Refining a minibinder against a Pseudomonas CS1 type fimbrial major subunit

A methionine in a loop of the target, the CS1 type fimbrial major subunit from Pseudomonas, meets side chains from all three helices of an 86-residue minibinder. Around it lie further loops and strands with a mix of polar, charged and hydrophobic residues. All structures and binding effects here are model predictions, and experiments might show something different.

Target sequence: MKYRFFALPLALMLASGGASAVQPIEGNFTVSGTVPTESFSVIDPANWMSQTQTLNWNVIGTGFTPLQQKLLLKSTVGAITAYMLEPAQISSGDNVIPMQVAVNMVALTESPRIVLRADLAPPGLLVQFNASVLNPSTIERTPGDYAGTLSMMFETAPPL

Starting binder: SRAAAAADREAVLRAGEELSDAFQRFHAELYRELARGRFSDEEIRRIKRRKFRRFEREFRRIERRYGVEEFFRHNLEGAREEVLQN

Computed backbone of the complex, before any changes:
Amino acid sequence: MKYRFFALPLALMLASGGASAVQPIEGNFTVSGTVPTESFSVIDPANWMSQTQTLNWNVIGTGFTPLQQKLLLKSTVGAITAYMLEPAQISSGDNVIPMQVAVNMVALTESPRIVLRADLAPPGLLVQFNASVLNPSTIERTPGDYAGTLSMMFETAPPL
Amino acid sequence: SRAAAAADREAVLRAGEELSDAFQRFHAELYRELARGRFSDEEIRRIKRRKFRRFEREFRRIERRYGVEEFFRHNLEGAREEVLQN
Repeated sequence: MKYRFFALPLALMLASGGASAVQPIEGNFTVSGTVPTESFSVIDPANWMSQTQTLNWNVIGTGFTPLQQKLLLKSTVGAITAYMLEPAQISSGDNVIPMQVAVNMVALTESPRIVLRADLAPPGLLVQFNASVLNPSTIERTPGDYAGTLSMMFETAPPL
Repeated sequence: SRAAAAADREAVLRAGEELSDAFQRFHAELYRELARGRFSDEEIRRIKRRKFRRFEREFRRIERRYGVEEFFRHNLEGAREEVLQN
């Protein structure tokens, strides 16, 4: 189990929620390069999620350079939604820097947002994943080594 | 300050939704056109370039409308690489 792709400060988790009339389909990101489920997958083709990602301080740009990576999203069930399991942030001691995580240019919140429409989900699409410091011009600039874990969830469900 | 930061954040959120929709519509349209017939490699490249230019114009229009040009530059560059170089 420690050979899954969740050994990063970024975590991918899929949850099956208790749906009323339709059982939510558990999308397992089984992971570690194993074959995903036939109906739903979130794949890291470059295997970046199993590695700690480093954000570099951009001296000229007054902030961290955004993390840019790719995800392959596919579902034969319906649209794919994503959300943060907890607020995206990094910290150094008591100093916290909020972050924005975006999938397919859709910024994630703690509420599910569609990141791949139902008509493109069956063939699948390679989309961009980004993590960046939010509002760098307004962030208190306390020196230190900042780190954190970004935890998110991907779900798919039949159209209503 | 905080009011300005909140406005910037909201603009980025709304712009990202519209840009994502534009990108997905571009892919749906490209897929549909390529499925209509049999095209040589050169014809496919020409179709991709034409549709990508239209998408790029829409992308930049959305960026200007929300005042967020810097936030999504890498997304457009990544899309160009993926679509036009593969």

That methionine is target Met105. Each mutant is built on the best design so far and compared with it, beginning with the starting binder. Swaps always refer to binder residues.

The Asn75Ala swap is predicted to reduce affinity sharply. Binder Asn75, on helix 3, rests against target Met105 and Gln128, hydrogen bonds to Gln128 and Asn130, and makes a backbone hydrogen bond with Gln128. Alanine has no amide to offer these partners, a likely reason the mutant finds no reliable placement.

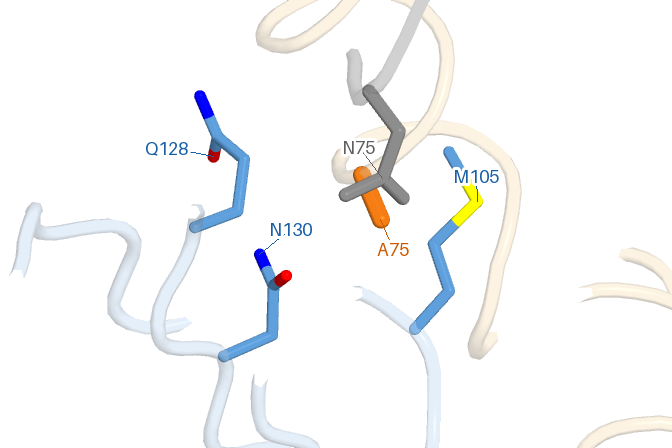
Asn75Ala near target Met105, Gln128 and Asn130, with the old side chain gray, the new one orange and target residues blue. Only one of the repeated predictions is pictured each time, with dashes for its possible hydrogen bonds; the discussion ignores those that don't recur across predictions.

For Asn75Pro, we'd expect much weaker binding. Again the complex cannot be modelled with confidence. Proline removes the same amide and also lacks a backbone NH, so it may distort the helix as well.

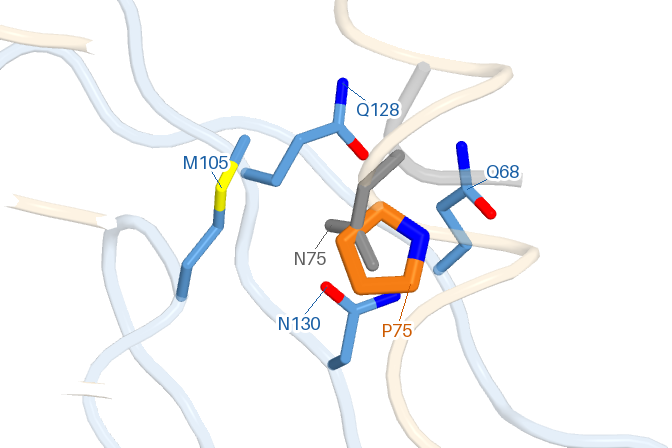
Asn75Pro with target Gln68, Met105, Gln128 and Asn130.

With Leu13Ala+Asn75Gln, predicted binding drops steeply. No convincing complex emerges. Glutamine keeps the amide but holds it one carbon farther out, while alanine trims the helix 1 leucine that lay against target Ala107. Either swap could be responsible.

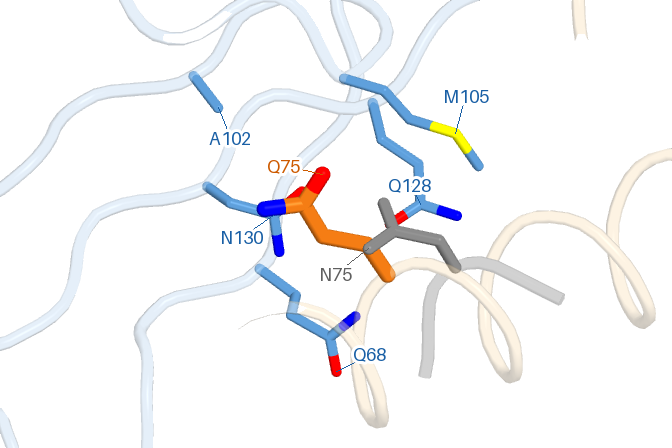
Asn75Gln with target Met105, Gln128 and Asn130.

Leu19Trp+Gln24Tyr makes a far worse binder in the model. On helix 1, Leu19 only grazes target Met105, while Gln24 lies along target Leu116, Arg117 and Leu120 and hydrogen bonds to the Arg117 backbone. The mutant has no dependable pose, perhaps because one or both rings are too bulky here.

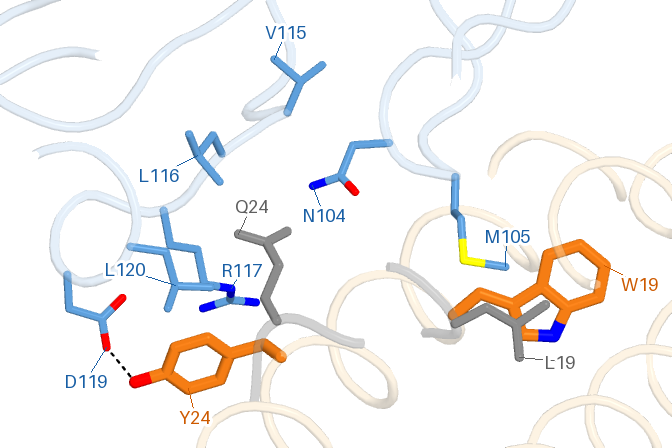
Gln24Tyr+Leu19Trp with target Met105, Leu116, Arg117 and Leu120.

The Asp8Ala+Phe72Gly pair greatly reduces predicted affinity. Position 8 brushes target Asn135 before and after, but Gly72 loses the phenylalanine's packing on target Met105. Binder Asn75 also lets go of target Gln128, and new contacts by binder Leu13 and His74 do not compensate. Removing the ring and putting flexible glycine in a helix is the likelier cause.

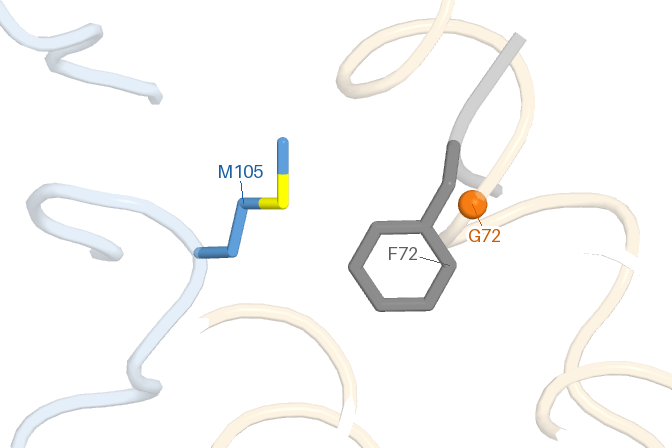
Phe72Gly beside target Met105.

For Glu82Asp, we'd expect stronger binding. Both acids form a salt bridge from helix 3 to target Lys70, and binder Ala5 loses its packing on target Asn135. The shorter aspartate may hold the bridge with less flexibility, though the contacts do not explain the gain. This becomes the best design so far.

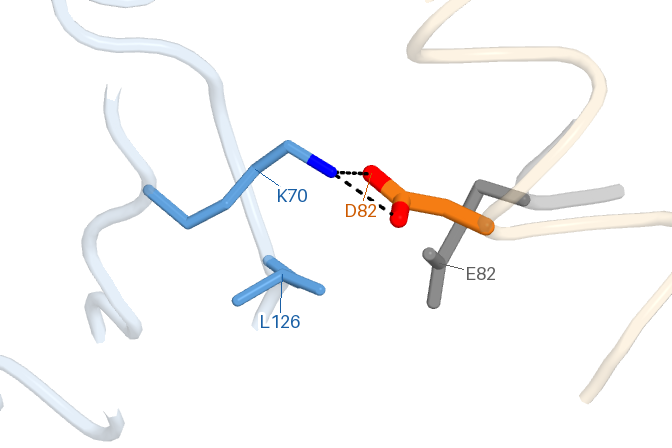
Glu82Asp with target Lys70 and Leu126.

With Phe71Tyr+Asn75Ser+Ala79Tyr, predicted binding goes down. Ser75 keeps the hydrogen bonds to target Gln128 but no longer reaches Asn130. Tyr79 adds packing on target Met105, Val127 and Gln128, plus hydrogen bonds to Asn104 and the Gln128 backbone, while Tyr71 hardly meets the target. Added contacts need not outweigh the loss of a well-placed one.

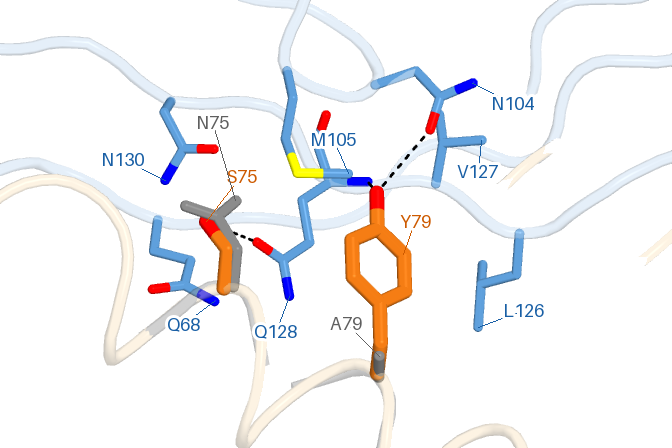
Asn75Ser+Ala79Tyr with target Asn104, Met105, Val127, Gln128 and Asn130.

Ser20Asn+Gly78Leu+Asp82Tyr is modelled as a much worse binder. It docks differently: Asn20 moves toward target Val127 and Gln128, Leu78 meets Val106, and Tyr82 lies on Gln100, Ala102 and Ala107. The salt bridge to target Lys70 is gone. Losing that charge, or enlarging the small residues at 20 and 78, could each upset the original fit.

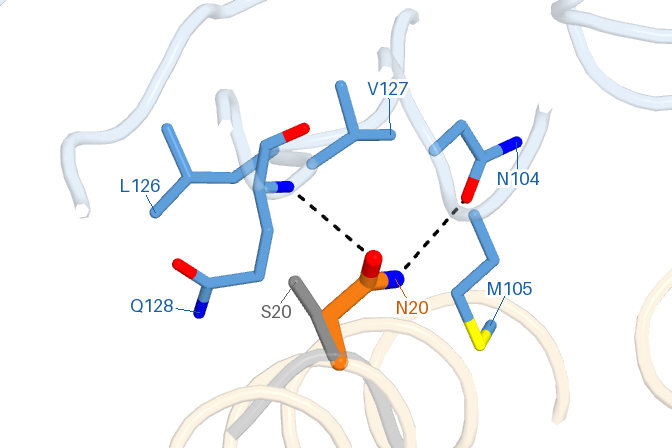
Ser20Asn with target Asn104, Val127 and Gln128, the old binder laid onto the new pose.

The Gly16Tyr+Ser20Phe+Gly78Ser combination is predicted to cut affinity severely. Binder Gly16 sits close to target Met105, and Ser20 hydrogen bonds to the backbone of target Asn104. Rings at these helix 1 positions plausibly crowd the loop, though Ser78 may also contribute to the lack of a credible pose.

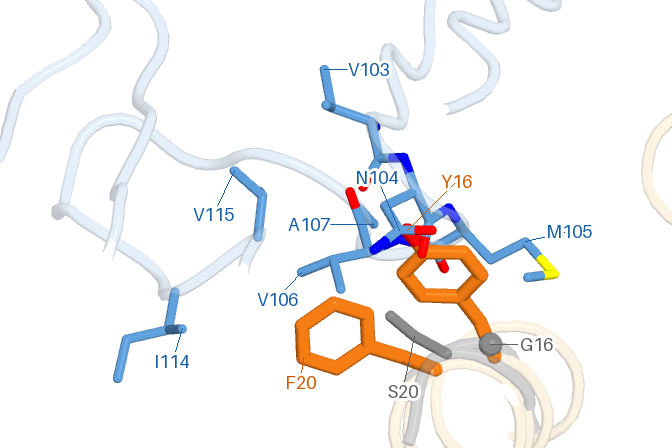
Gly16Tyr+Ser20Phe near target Asn104, Met105 and Val106, the mutant laid onto the earlier design's pose.

For Phe72Leu, we'd expect far weaker binding. Leucine is hydrophobic, yet it fails to keep contact with target Met105, and binder Asn75 loses a hydrogen bond to target Gln128. Helix 1 gains contacts without rescuing the design. Together with the glycine mutant, this suggests position 72 needs the reach and flat face of a ring, which suits methionine's sulfur.

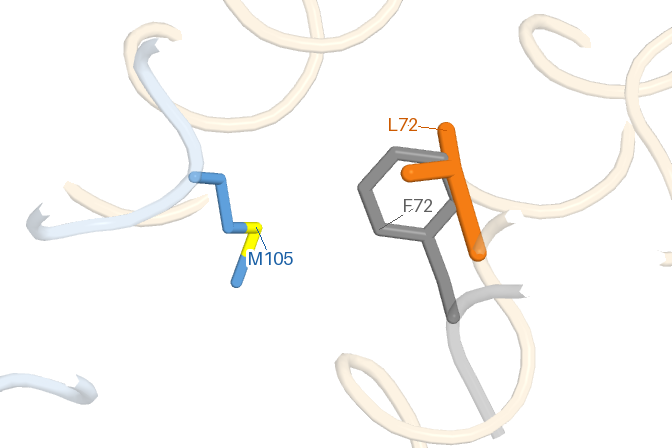
Phe72Leu beside target Met105.

Ser20Ala sends predicted binding sharply downward. Alanine removes only the hydroxyl that bonds to the backbone of target Asn104, yet the binder's placement becomes uncertain. Crowding cannot explain this, so that hydrogen bond probably matters in its own right.

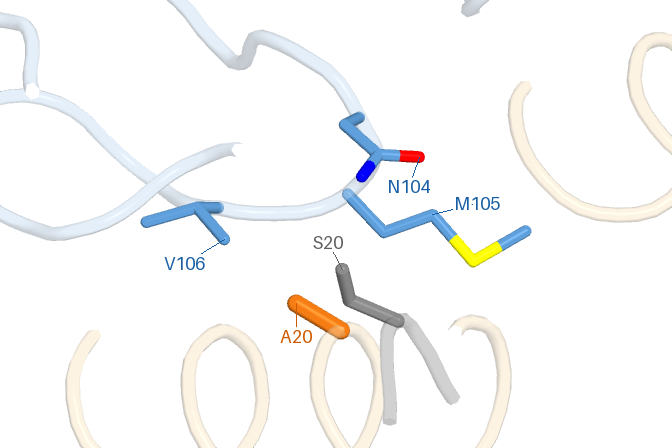
Ser20Ala with target Asn104, Met105 and Val106.

His74Thr gives a far worse binder by prediction. Threonine still touches target Gln68, but binder Asn75 loses its hydrogen bonds to target Gln128, and binder Phe59 on helix 2 leaves Met105, even as binder Leu13 gains contacts. A beta-branched residue, less comfortable in a helix, may shift its neighbors out of position.

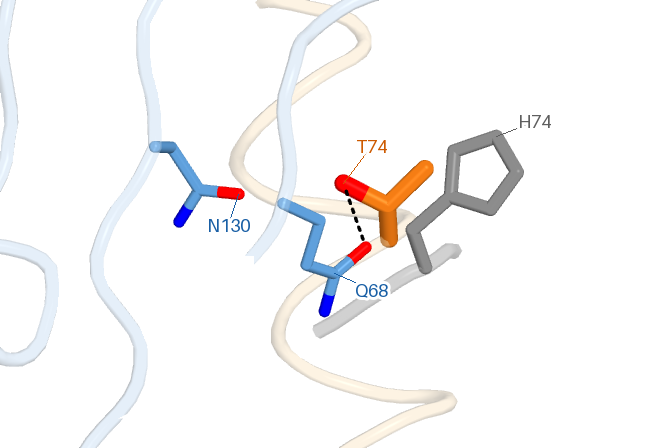
His74Thr with target Gln68 and Asn130.

The Arg9Tyr+Phe71Tyr pair is roughly neutral for predicted affinity. Tyr9 covers target Leu134 as arginine did, and Tyr71 gives up contacts that were only faint. Either long side chain at position 9 seems able to serve, and neither swap is kept.

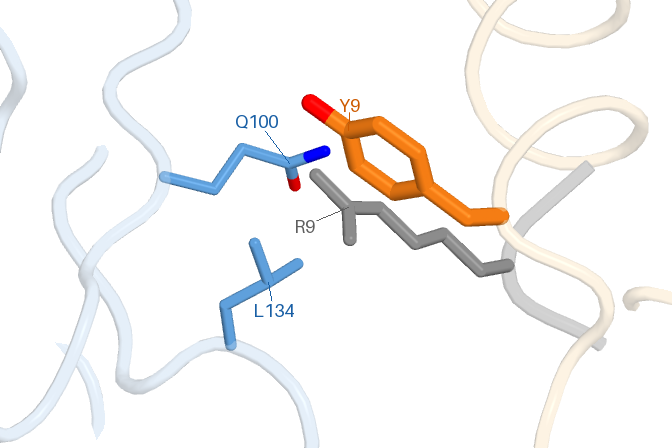
Arg9Tyr with target Gln100 and Leu134.

For Phe23Tyr+Glu70Ala, we'd expect tighter binding. Tyr23 keeps an aromatic ring on target Met105 but drops the contact with Leu125, and binder position 70 stays clear of the target either way. Alanine might steady helix 3, but the contacts leave the gain unexplained and neither swap can take the credit. Both join Asp82 in the best design so far.

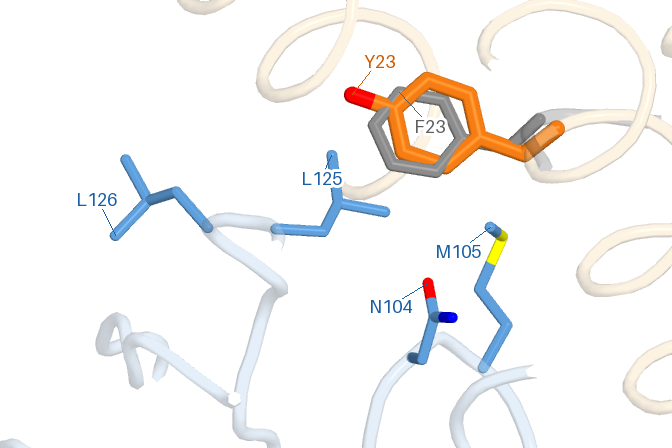
Phe23Tyr with target Asn104, Met105 and Leu125.

With Gln24Met, predicted binding falls a long way. The binder shifts, taking residue 24 from target Leu116, Arg117 and Leu120 over to Gln68, Lys70 and Gln128, and binder Ser20 and Asn75 lose hydrogen bonds. Methionine is similar in length but lacks the amide that bonded to the Arg117 backbone, which probably helped fix the pose.

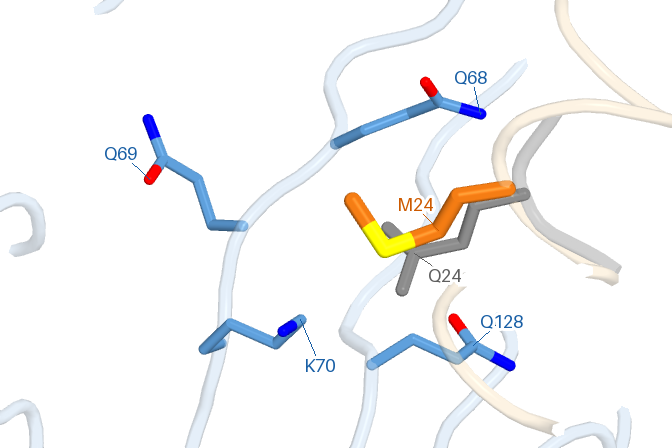
Gln24Met with target Gln68, Lys70 and Gln128, the old binder laid onto the new pose.

Ala5Leu+Asp8Tyr+Val12Ile yields a better binder in the model. Near the start of helix 1, Leu5 and Tyr8 now pack on target Leu134, where their predecessors hardly reached the target, and Ile12 makes only light contact. Binder Arg9 and Phe71 engage target Gln100 and binder Leu19 settles on Met105, although Asn75 loses a hydrogen bond to Gln128. Burying more of Leu134 is a plausible benefit. All three swaps are carried forward.

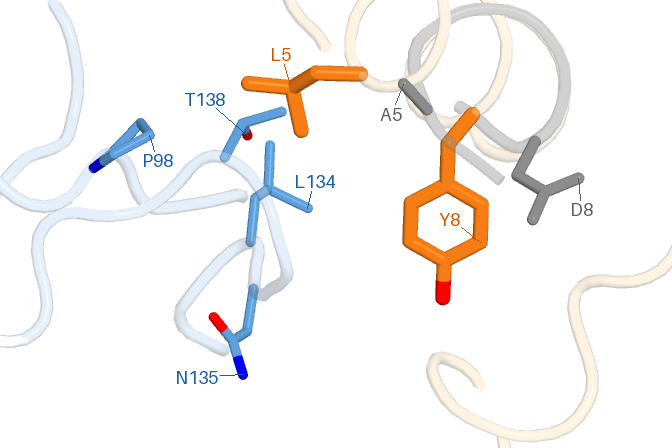
Ala5Leu+Asp8Tyr with target Pro98, Leu134 and Asn135.

The Gln24Glu+Asn75Gln pair strongly reduces predicted affinity. Glu24 gains a salt bridge to target Arg117 but loses the backbone hydrogen bond and the packing on Leu116 and Leu120. Gln75 merely rests on target Asn130, leaving Met105 and Gln128. Although helix 3 makes new hydrogen bonds elsewhere, these and the charge pair apparently cannot replace the original amides.

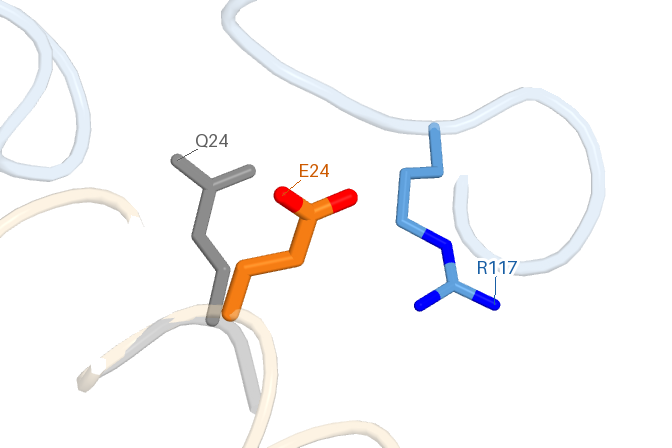
Gln24Glu beside target Arg117, the old binder laid onto the new pose.

For Ile12Thr+Leu13Phe, we'd expect binding on par with the best design so far. Thr12 hydrogen bonds to target Gln100 as binder Arg9 and Phe71 let go of it. Phe13 covers target Ala107, Thr109 and Arg113 like leucine, without the backbone hydrogen bond to Arg113. Gains and losses seem to cancel, and the swaps are not kept.

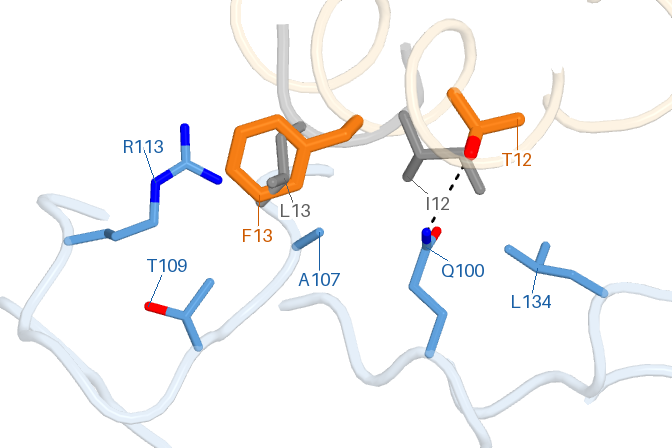
Leu13Phe+Ile12Thr with target Gln100, Ala107, Thr109 and Arg113.

The best design overall carries Ala5Leu+Asp8Tyr+Val12Ile+Phe23Tyr+Glu70Ala+Glu82Asp. It is predicted to bind far better than the start, with a confidently modelled interface.

Final binder: SRAALAAYREAILRAGEELSDAYQRFHAELYRELARGRFSDEEIRRIKRRKFRRFEREFRRIERRYGVEAFFRHNLEGAREDVLQN

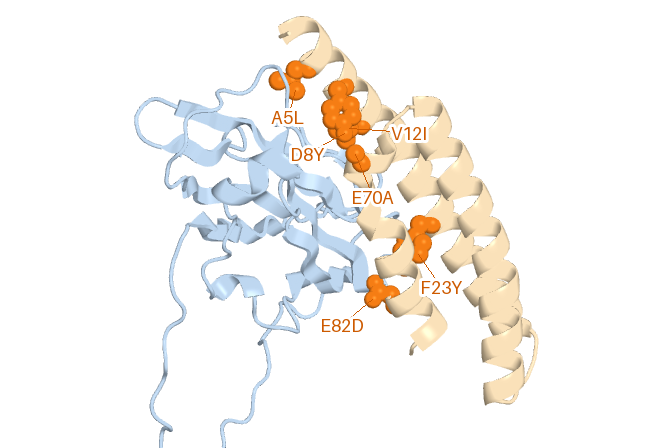
The final complex, with the target pale blue, the binder pale orange and side chains that differ from the start as orange spheres.

The predictions favor a binder that surrounds target Met105 with hydrophobic and aromatic side chains: Leu19, Tyr23, Phe59 and Phe72, the last of which leucine cannot replace. Precisely sized polar residues flank this core. Binder Ser20 bonds to the target Asn104 backbone, Gln24 to the Arg117 backbone, and Asn75 to Gln128 and Asn130, with His74 alongside on target Gln68.

At the edges, the predictions favor aspartate at binder position 82 opposite target Lys70, and larger side chains at 5 and 8 over target Leu134, though these two were tested only together with Ile12. Positions 9, 12 and 13 appear to allow some variety. They argue against altering Ser20, Gln24, Phe72, His74 or Asn75 and, less certainly, against adding bulk at 16, 19 or 78. On this target, new contacts are not predicted to pay when they displace the core ones.